Biochemist: The target is a MOSC domain-containing protein from Sphingomonadales: MTGRLLGIARHARPRAPMETVDRVSVTRPLGIQGDHRGAVKPGGRGRRQVTVITRAAWETAMAVLGANELHWSVRRANLLVDGIELPKEPGARLCFAGGVVLEVTGECDPCSRMDDIAPGLMQALTPDWRGGINTRVLAEGDLAIGDEVRIELA

The starting design is a 94-residue minibinder: MKYLDPEKLDKILEKGAESGDLDELMKQIEDYLLSIGISKEELKNLAESLELAVKNFIEAMKKGKAPKLSKEDRIDDFYNNLDDDADDDAFFGR

Backbone model:
């Protein structure tokens, strides 16, 4: 099954709004270039360097809220993908056309701040990993909107 | 004093995971931050982000996640929950 990268978002500083970009480089120490959250922290191993949500999961969450038209970047995830189902197995890999390989580390749980954006958003994102997945960078490269993405199971 | 000492942070988080006591974990982290030179004013500016990170850590433990997190995962989770609310360089090495 092959999908497509539909969106890339990052934030340069804590609490800064997410900004979308059309292309970006990805490195092991920093994750998505220009993204504050993706850096490996001292003593850690990068459990949440790049976060990924699907268009289907976001649209389902919007349908639950009653047709709100919030931009997907308010989820504060880095990547929006379409045409694949995200693996729920730590160790599974997302392989992008530009050489980037991301290893799944776990579910990206929504927190109560989602309700500050829209009432009920946290609950809308909670079932069935709708909030997305966390990943670490296994292989460096470039991401660009339109890139193919495929899944490699552990 | 830009980042917490990983060994000290892990010991604090490990005790918090064992007790599940939000108020105690919050106090231990605040005391540690003060002990390494974070001012009370800086701590006040971090308070909301820190409280959220501690709440999310305790809640993850209460949800009966898989056996206890490794040291690296506890550290990652703490910073991960702090990330969107952390001010400036206080918790990141630059």
């Amino acid at each position: 099954m092959t999908g497509r990268l539909l969106g890339i978002a990052r934030h340069a500083r804590p609490r800064a709004p997410m900004e979308t970009v059309d292309r970006v480089s990805v490195t092991r120490p920093l994750g998505i270039q220009g993204d504050h959250r993706g850096a490996v922290k001292p003593g850690g191993r990068g459990r949440r360097q790049v976060t990924v949500i699907t268009r289907a999961a976001w649209e389902t969450a919007m349908a639950v809220l009653g047709a709100n038209e919030l931009h997907w970047s308010v989820r504060r995830a880095n990547l929006l993908v379409d045409g694949i189902e995200l693996p729920k197995e730590p160790g599974a890999r997302l392989c992008f056309a530009g050489g980037v390989v991301l290893e799944v580390t776990g579910e990206c749980d929504p927190c109560s701040r989602m309700d500050d954006i829209a009432p009920g958003l946290m609950q809308a994102l909670t079932p069935d990993w709708r909030g997305g997945i966390n990943t670490r960078v296994l292989a460096e490269g470039d991401l660009a909107i339109g890139d193919e993405v495929r899944i490699e199971l552990a | 004093m830009k980042y917490l000492d990983p060994e000290k942070l892990d010991k604090i988080l490990e005790k918090g995971a064992e007790s599940g006591d939000l108020d105690e974990l919050m106090k231990q982290i605040e005391d540690y931050l003060l002990s390494i030179g974070i001012s009370k004013e800086e701590l006040k500016n971090l308070a909301e982000s820190l409280e959220l990170a501690v709440k999310n850590f305790i809640e993850a433990m209460k949800k009966g996640k898989a056996p206890k997190l490794s040291k690296e995962d506890r550290i990652d989770d703490f910073y991960n929950n702090l990330d969107d609310d952390a001010d400036d360089d206080a918790f990141f090495g630059r």

What is the site like?

Structural biologist: Mostly loops, and positively charged. One target loop carries Pro14 and Arg15, another runs through Lys41, Pro42, Gly43, Gly44, Arg45, Gly46, Arg47 and Arg48, and a helix supplies Arg113. All structures and binding effects here are computed, so treat them as plausible estimates rather than measurements.

Biochemist: Suppose someone swaps Tyr3His, Glu72Asp, Asn80His and Asp84Ser into the binder. Is that an upgrade?

Structural biologist: Tyr3, Glu72 and Asn80 touch target Pro42, Arg45 and Arg48 respectively, while Asp84 bonds with target Arg15 and Arg37. The prediction is a downgrade. No reliable pose emerges, perhaps partly because serine cannot keep the Arg37 salt bridge. The start remains the working design.

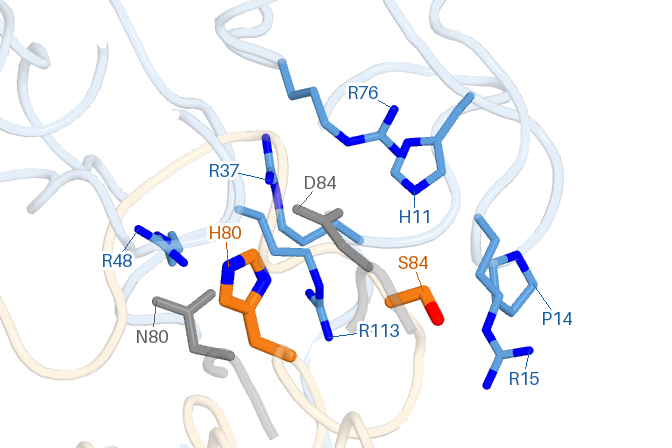
Asp84Ser and Asn80His near target Arg15, Arg37 and Arg48, with old side chains gray, new ones orange and target residues blue. Here and below, any dashes link polar atoms that lie close in one sampled model; the text counts only contacts that most of the models share.

Biochemist: Would Tyr3Arg, Lys40Ala, Asp85Leu and Asp87Glu help or hurt?

Structural biologist: Tyr3 meets target Pro42, Lys40 has no stable partner, Asp85 bonds with target Arg15 and Arg113, and Asp87 grazes target Pro14 and Arg15. They are predicted to hurt. The binding position becomes uncertain; an added arginine may be unwelcome beside this positive site.

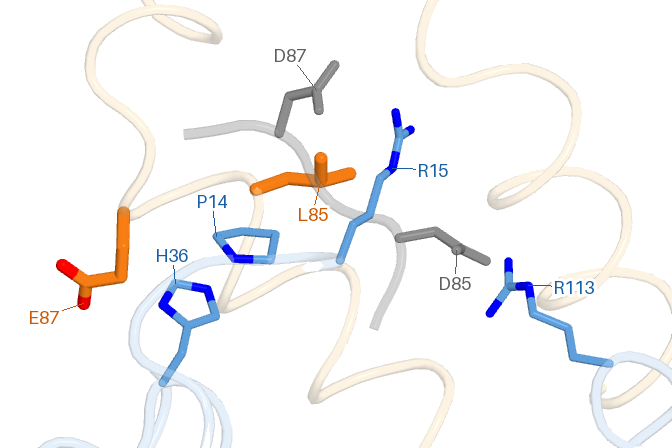
Asp87Glu and Asp85Leu near target Pro14, Arg15 and Arg113.

Biochemist: Do Glu30Pro, Gly64Asn, Asp85Leu and Asp87Glu reduce affinity?

Structural biologist: Glu30 and Gly64 make no lasting contact, and the aspartates sit as just described. No, predicted affinity rises greatly, and this becomes the working design.

The pose shifts. Glu87 hydrogen-bonds to target His11, His36, Arg113 and the Arg15 backbone, and forms a salt bridge with target Arg76. Binder Tyr32 now meets target Lys41, and binder Ile36 and Ile38 cover target Pro14. Leu85 has no steady partner, and binder Leu52 leaves target Arg113. Glutamate's extra reach plausibly matters, but both aspartate mutations also appear in the previous step, so the accompanying changes count too.

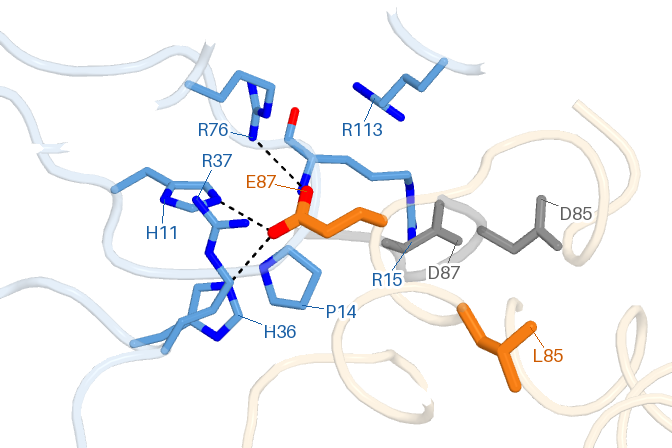
Asp87Glu and Asp85Leu with target His11, Arg15, His36 and Arg76.

Biochemist: Suppose Pro6Leu and Asp83Asn go into that design. An upgrade?

Structural biologist: Pro6 rests on target Pro42; Asp83 touches target Arg37 and pairs with target Lys41. No, a large predicted downgrade, with no dependable pose. Neutralizing the aspartate removes a salt bridge, though losing proline's rigidity could also contribute.

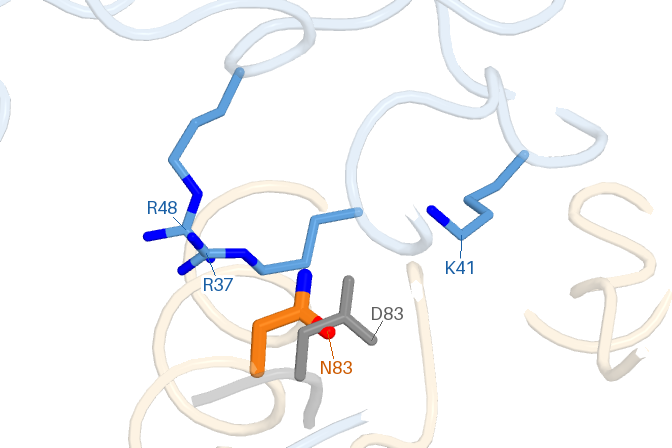
Asp83Asn near target Arg37, Lys41 and Arg48.

Biochemist: Would Asp76Val with Tyr79Met help or hurt?

Structural biologist: Both lie in the binder's fourth helix. Asp76 hydrogen-bonds to the backbone of target Arg45, Gly46 and Arg47, and Tyr79 leans on target Lys41. They hurt badly in the prediction. The binder sits differently, with Val76 against target Pro14 and Arg15 and Met79 making no consistent contact. Valine's side chain cannot hydrogen-bond, which probably releases the glycine-rich loop.

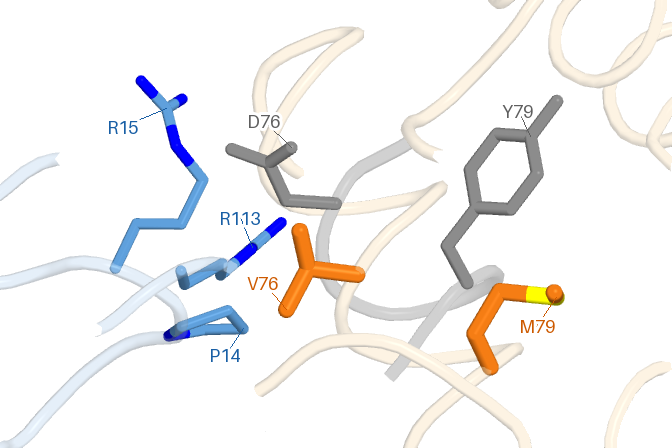
Asp76Val and Tyr79Met with target Pro14, Arg15 and Arg113.

Biochemist: Do Tyr32Leu, Gly37Glu, Glu72Lys and Tyr79Ile lower affinity?

Structural biologist: Both tyrosines contact target Lys41, Gly37 brushes target Arg13 and Pro14, and Glu72 lies against target Gly44 and Arg45. Yes, computed affinity drops sharply, and no pose is convincing. Possible causes are the loss of both rings around the lysine and a new positive charge facing Arg45.

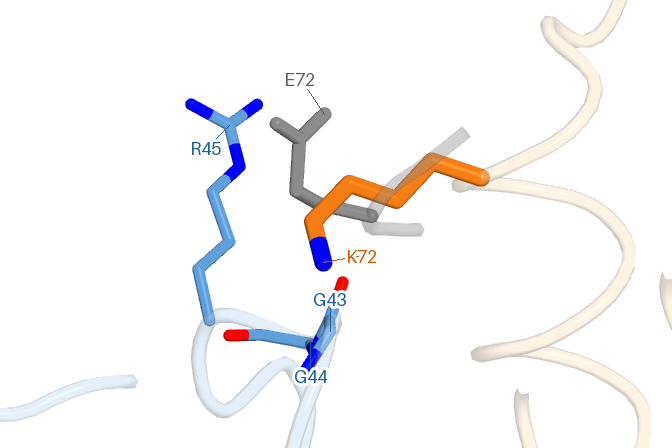
Glu72Lys beside target Gly43, Gly44 and Arg45.

Biochemist: Would swapping in Leu69Arg, Ile75His, Asp89Tyr and Phe92Leu be an upgrade?

Structural biologist: Leu69 skims target Arg47, Ile75 covers target Gly43 and Gly44, Asp89 pairs with target Arg15 and Arg113, and Phe92 touches that same Arg15. No, a steep modelled downgrade, leaving the placement unresolved. Removing an acid while adding an arginine probably suits this surface poorly, and histidine may fit the glycines less well.

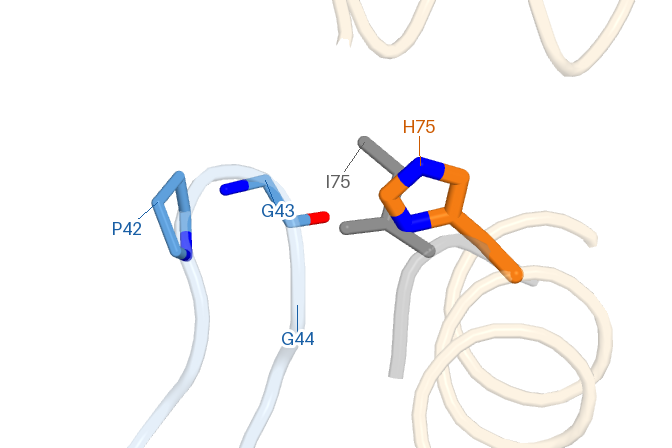
Ile75His beside target Pro42, Gly43 and Gly44.

Biochemist: Do Tyr3Arg, Tyr32Phe, Ile36Thr and Leu69Lys help or hurt the interaction?

Structural biologist: Tyr3 contacts target Lys41 and Pro42, Tyr32 shares that lysine, Ile36 meets target Pro14, and Leu69 just reaches target Arg47. They are expected to hurt greatly. Without a trustworthy pose, I can only suspect the added positive charge and the reduced nonpolar cover for Pro14.

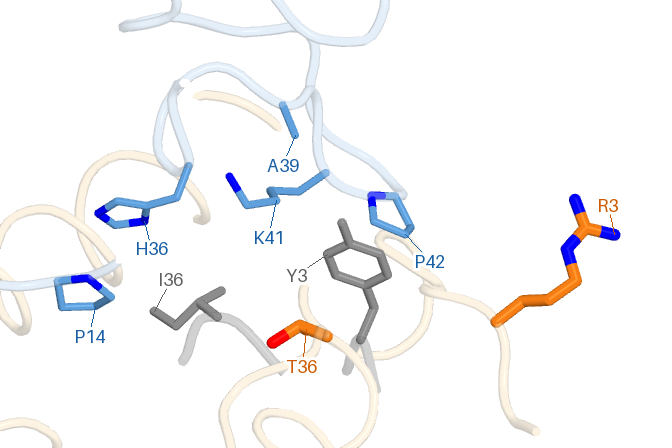
Tyr3Arg and Ile36Thr with target Pro14, Lys41 and Pro42.

Biochemist: Does Tyr79Asp with Ala86Trp weaken binding?

Structural biologist: Tyr79 flanks target Lys41. Ala86 sits against target Pro14, its backbone hydrogen-bonded to target Arg15. Yes, predicted binding is far weaker, with no clear pose. Tryptophan may be too bulky there, and an acid need not replace a ring's packing, even beside lysine.

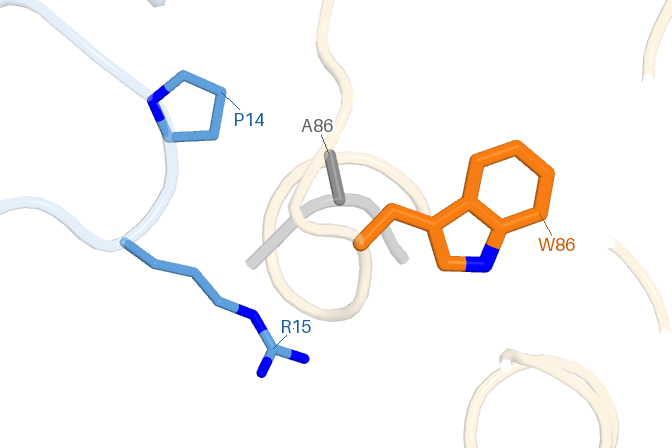
Ala86Trp beside target Pro14 and Arg15.

Biochemist: Suppose the mutations are Ile38His and Asp76Gly. Is that an upgrade?

Structural biologist: Ile38, in a binder loop, touches target Pro14, while Asp76 holds the target's glycine-rich loop. No, a major computed downgrade. No definite arrangement appears. Glycine has no side chain to accept those hydrogen bonds and may also loosen the helix.

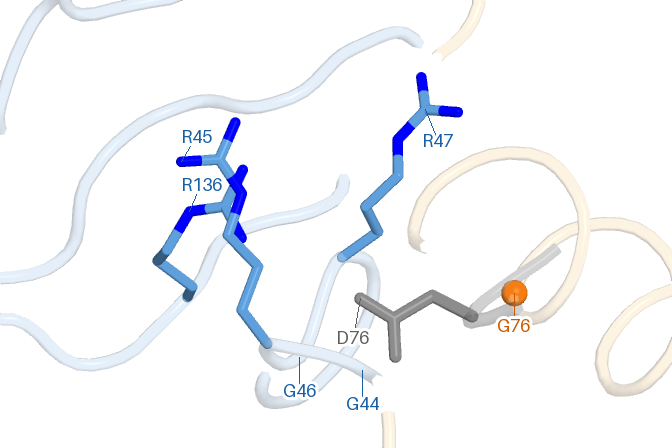
Asp76Gly near target Arg45, Gly46 and Arg47.

Biochemist: Would Asp73Lys and Asp76Asn help or hurt?

Structural biologist: Asp73 forms a salt bridge with target Arg45, whose backbone Asp76 holds. The pair is predicted to hurt severely, and the pose is uncertain. Lysine likely repels the arginine, while asparagine keeps aspartate's size but loses the charge that strengthens bonds to backbone NH groups.

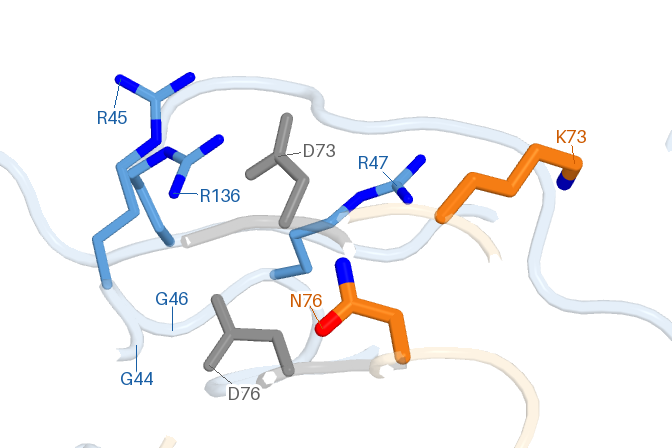
Asp76Asn and Asp73Lys near target Arg45, Gly46 and Arg47.

Biochemist: Do Ile36Leu, Gly37Trp, Asp76Leu and Asp88Tyr reduce affinity?

Structural biologist: Ile36 and, faintly, Gly37 touch target Pro14; Asp76 grips the target's glycine-rich loop; Asp88 grazes target Arg15 and Arg113. Yes, modelled affinity falls a long way, with no credible pose. Losing two acids while adding bulk could explain it.

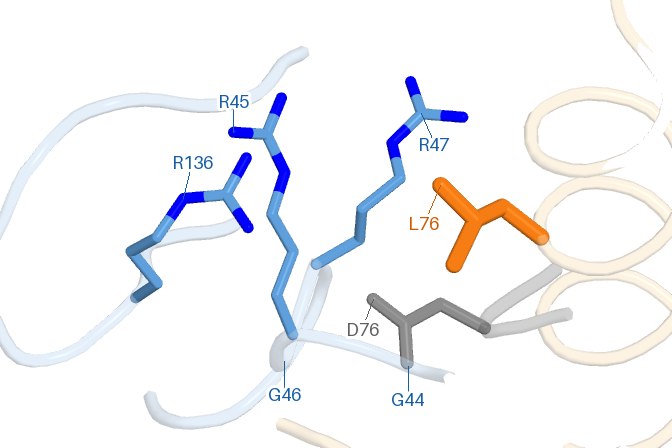
Asp76Leu near target Gly44, Arg45, Gly46 and Arg47.

Biochemist: Suppose someone introduces Lys40Pro and Glu42Asp. An upgrade?

Structural biologist: In the third helix, Lys40 has no regular partner and Glu42 pairs with target Arg15. No, the prediction is more of a wash, so neither is kept. Asp42 preserves the salt bridge, suggesting that either acid serves, and Pro40 stays unengaged. Binder Asn80 trades contact with target Arg48 for a hydrogen bond to target Arg37.

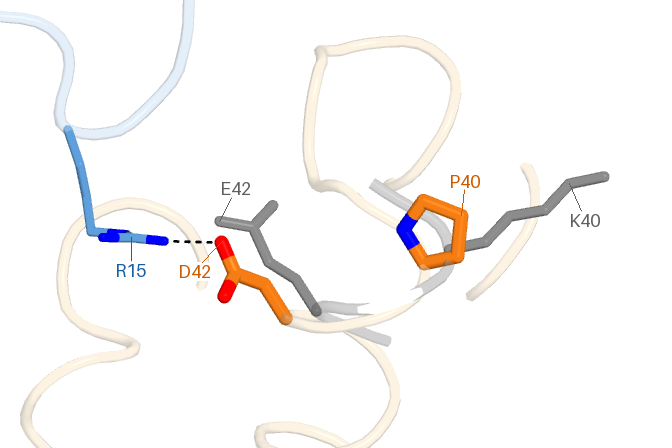
Glu42Asp and Lys40Pro with target Arg15.

Biochemist: Would Asp23Glu and Leu46Asn help or hurt?

Structural biologist: They sit in the second and third helices, neither in steady contact with the target. They are predicted to help, and both join the working design. The new residues also lack stable contacts, but binder Glu87 gains a salt bridge with target Arg37, while binder Phe92 leaves target Arg15. The effect may be indirect; the contacts don't really explain it.

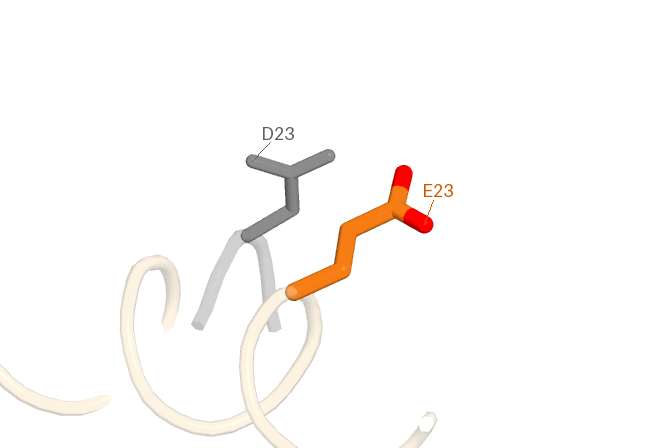
Asp23Glu, with no target residue near enough to draw.

Biochemist: Do Tyr32Gln and Ala86Phe lower that design's affinity?

Structural biologist: Tyr32 lies against target Lys41, and Ala86 against target Pro14 and Arg15. Yes, expected affinity decreases greatly. Neither replacement keeps a stable contact. Binder Ile36 also leaves target Pro14, binder Glu42 loses target Arg15, and binder Glu87 stops packing against target His11. As with tryptophan, a large ring at position 86 may wedge the surfaces apart, though neither is tested alone.

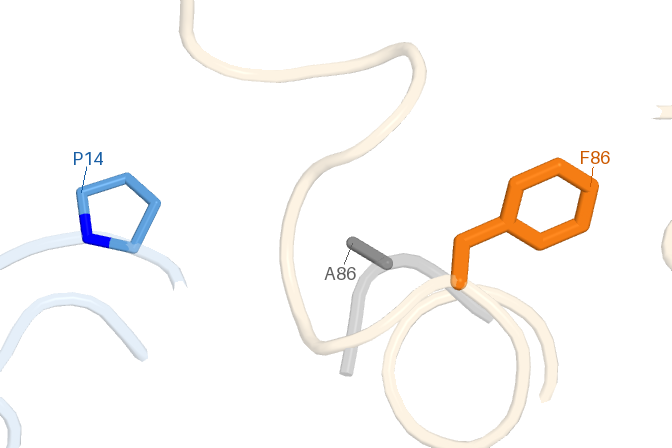
Ala86Phe with target Pro14.

Biochemist: Suppose Tyr32Leu and Asp76Asn go in. Is that an upgrade?

Structural biologist: Tyr32 meets target Lys41, and Asp76 bonds to the target backbone from Arg45 to Arg47. No, a large predicted downgrade, without a settled pose. That again suggests position 76 needs its charge, although the lost ring may share the blame.

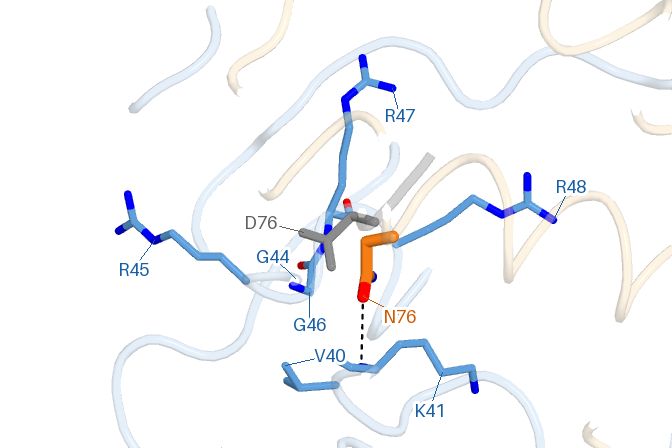
Asp76Asn with target Lys41, Arg45, Gly46 and Arg47.

Biochemist: Which design comes out best?

Structural biologist: The one carrying Asp23Glu, Glu30Pro, Leu46Asn, Gly64Asn, Asp85Leu and Asp87Glu. It has a confidently modelled interface and is predicted to bind far better than the start: MKYLDPEKLDKILEKGAESGDLEELMKQIPDYLLSIGISKEELKNNAESLELAVKNFIEAMKKNKAPKLSKEDRIDDFYNNLDDLAEDDAFFGR

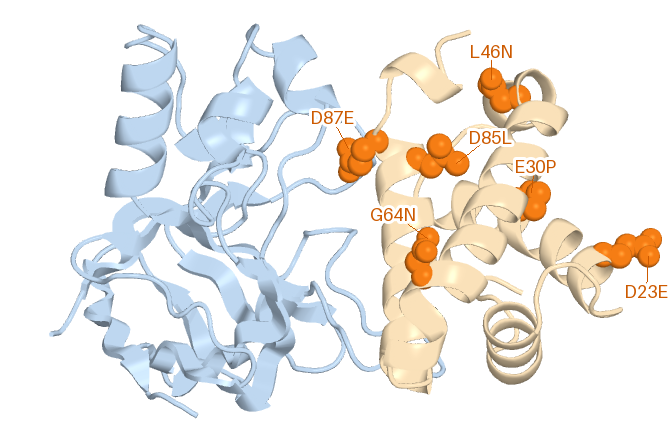
The final complex, with the target pale blue, the binder pale orange and side chains that differ from the start as orange spheres.

Biochemist: So what does this target want from a binder?

Structural biologist: The predictions favor an acidic fourth helix with two apparent anchors. Binder Asp76 holds the backbone of target Arg45 through Arg47, and binder Glu87 reaches target His11, His36, Arg37, Arg76 and Arg113. Around them, binder Asp73, Asp77, Asp83 and Asp84 pair with the positive residues from target Lys41 to Arg48, and either acid at binder position 42 meets target Arg15.

They also favor close packing: binder tyrosines 3, 32 and 79 around target Lys41, binder Pro6 on target Pro42, binder Ile75 over target Gly43 and Gly44, and binder Ile36, Ile38 and a small Ala86 against target Pro14.

They disfavor replacing Asp76, even with asparagine, adding positive charge at the interface, removing those tyrosines, or putting bulk at position 86. Since every step combines mutations, each of these single-position preferences remains an inference.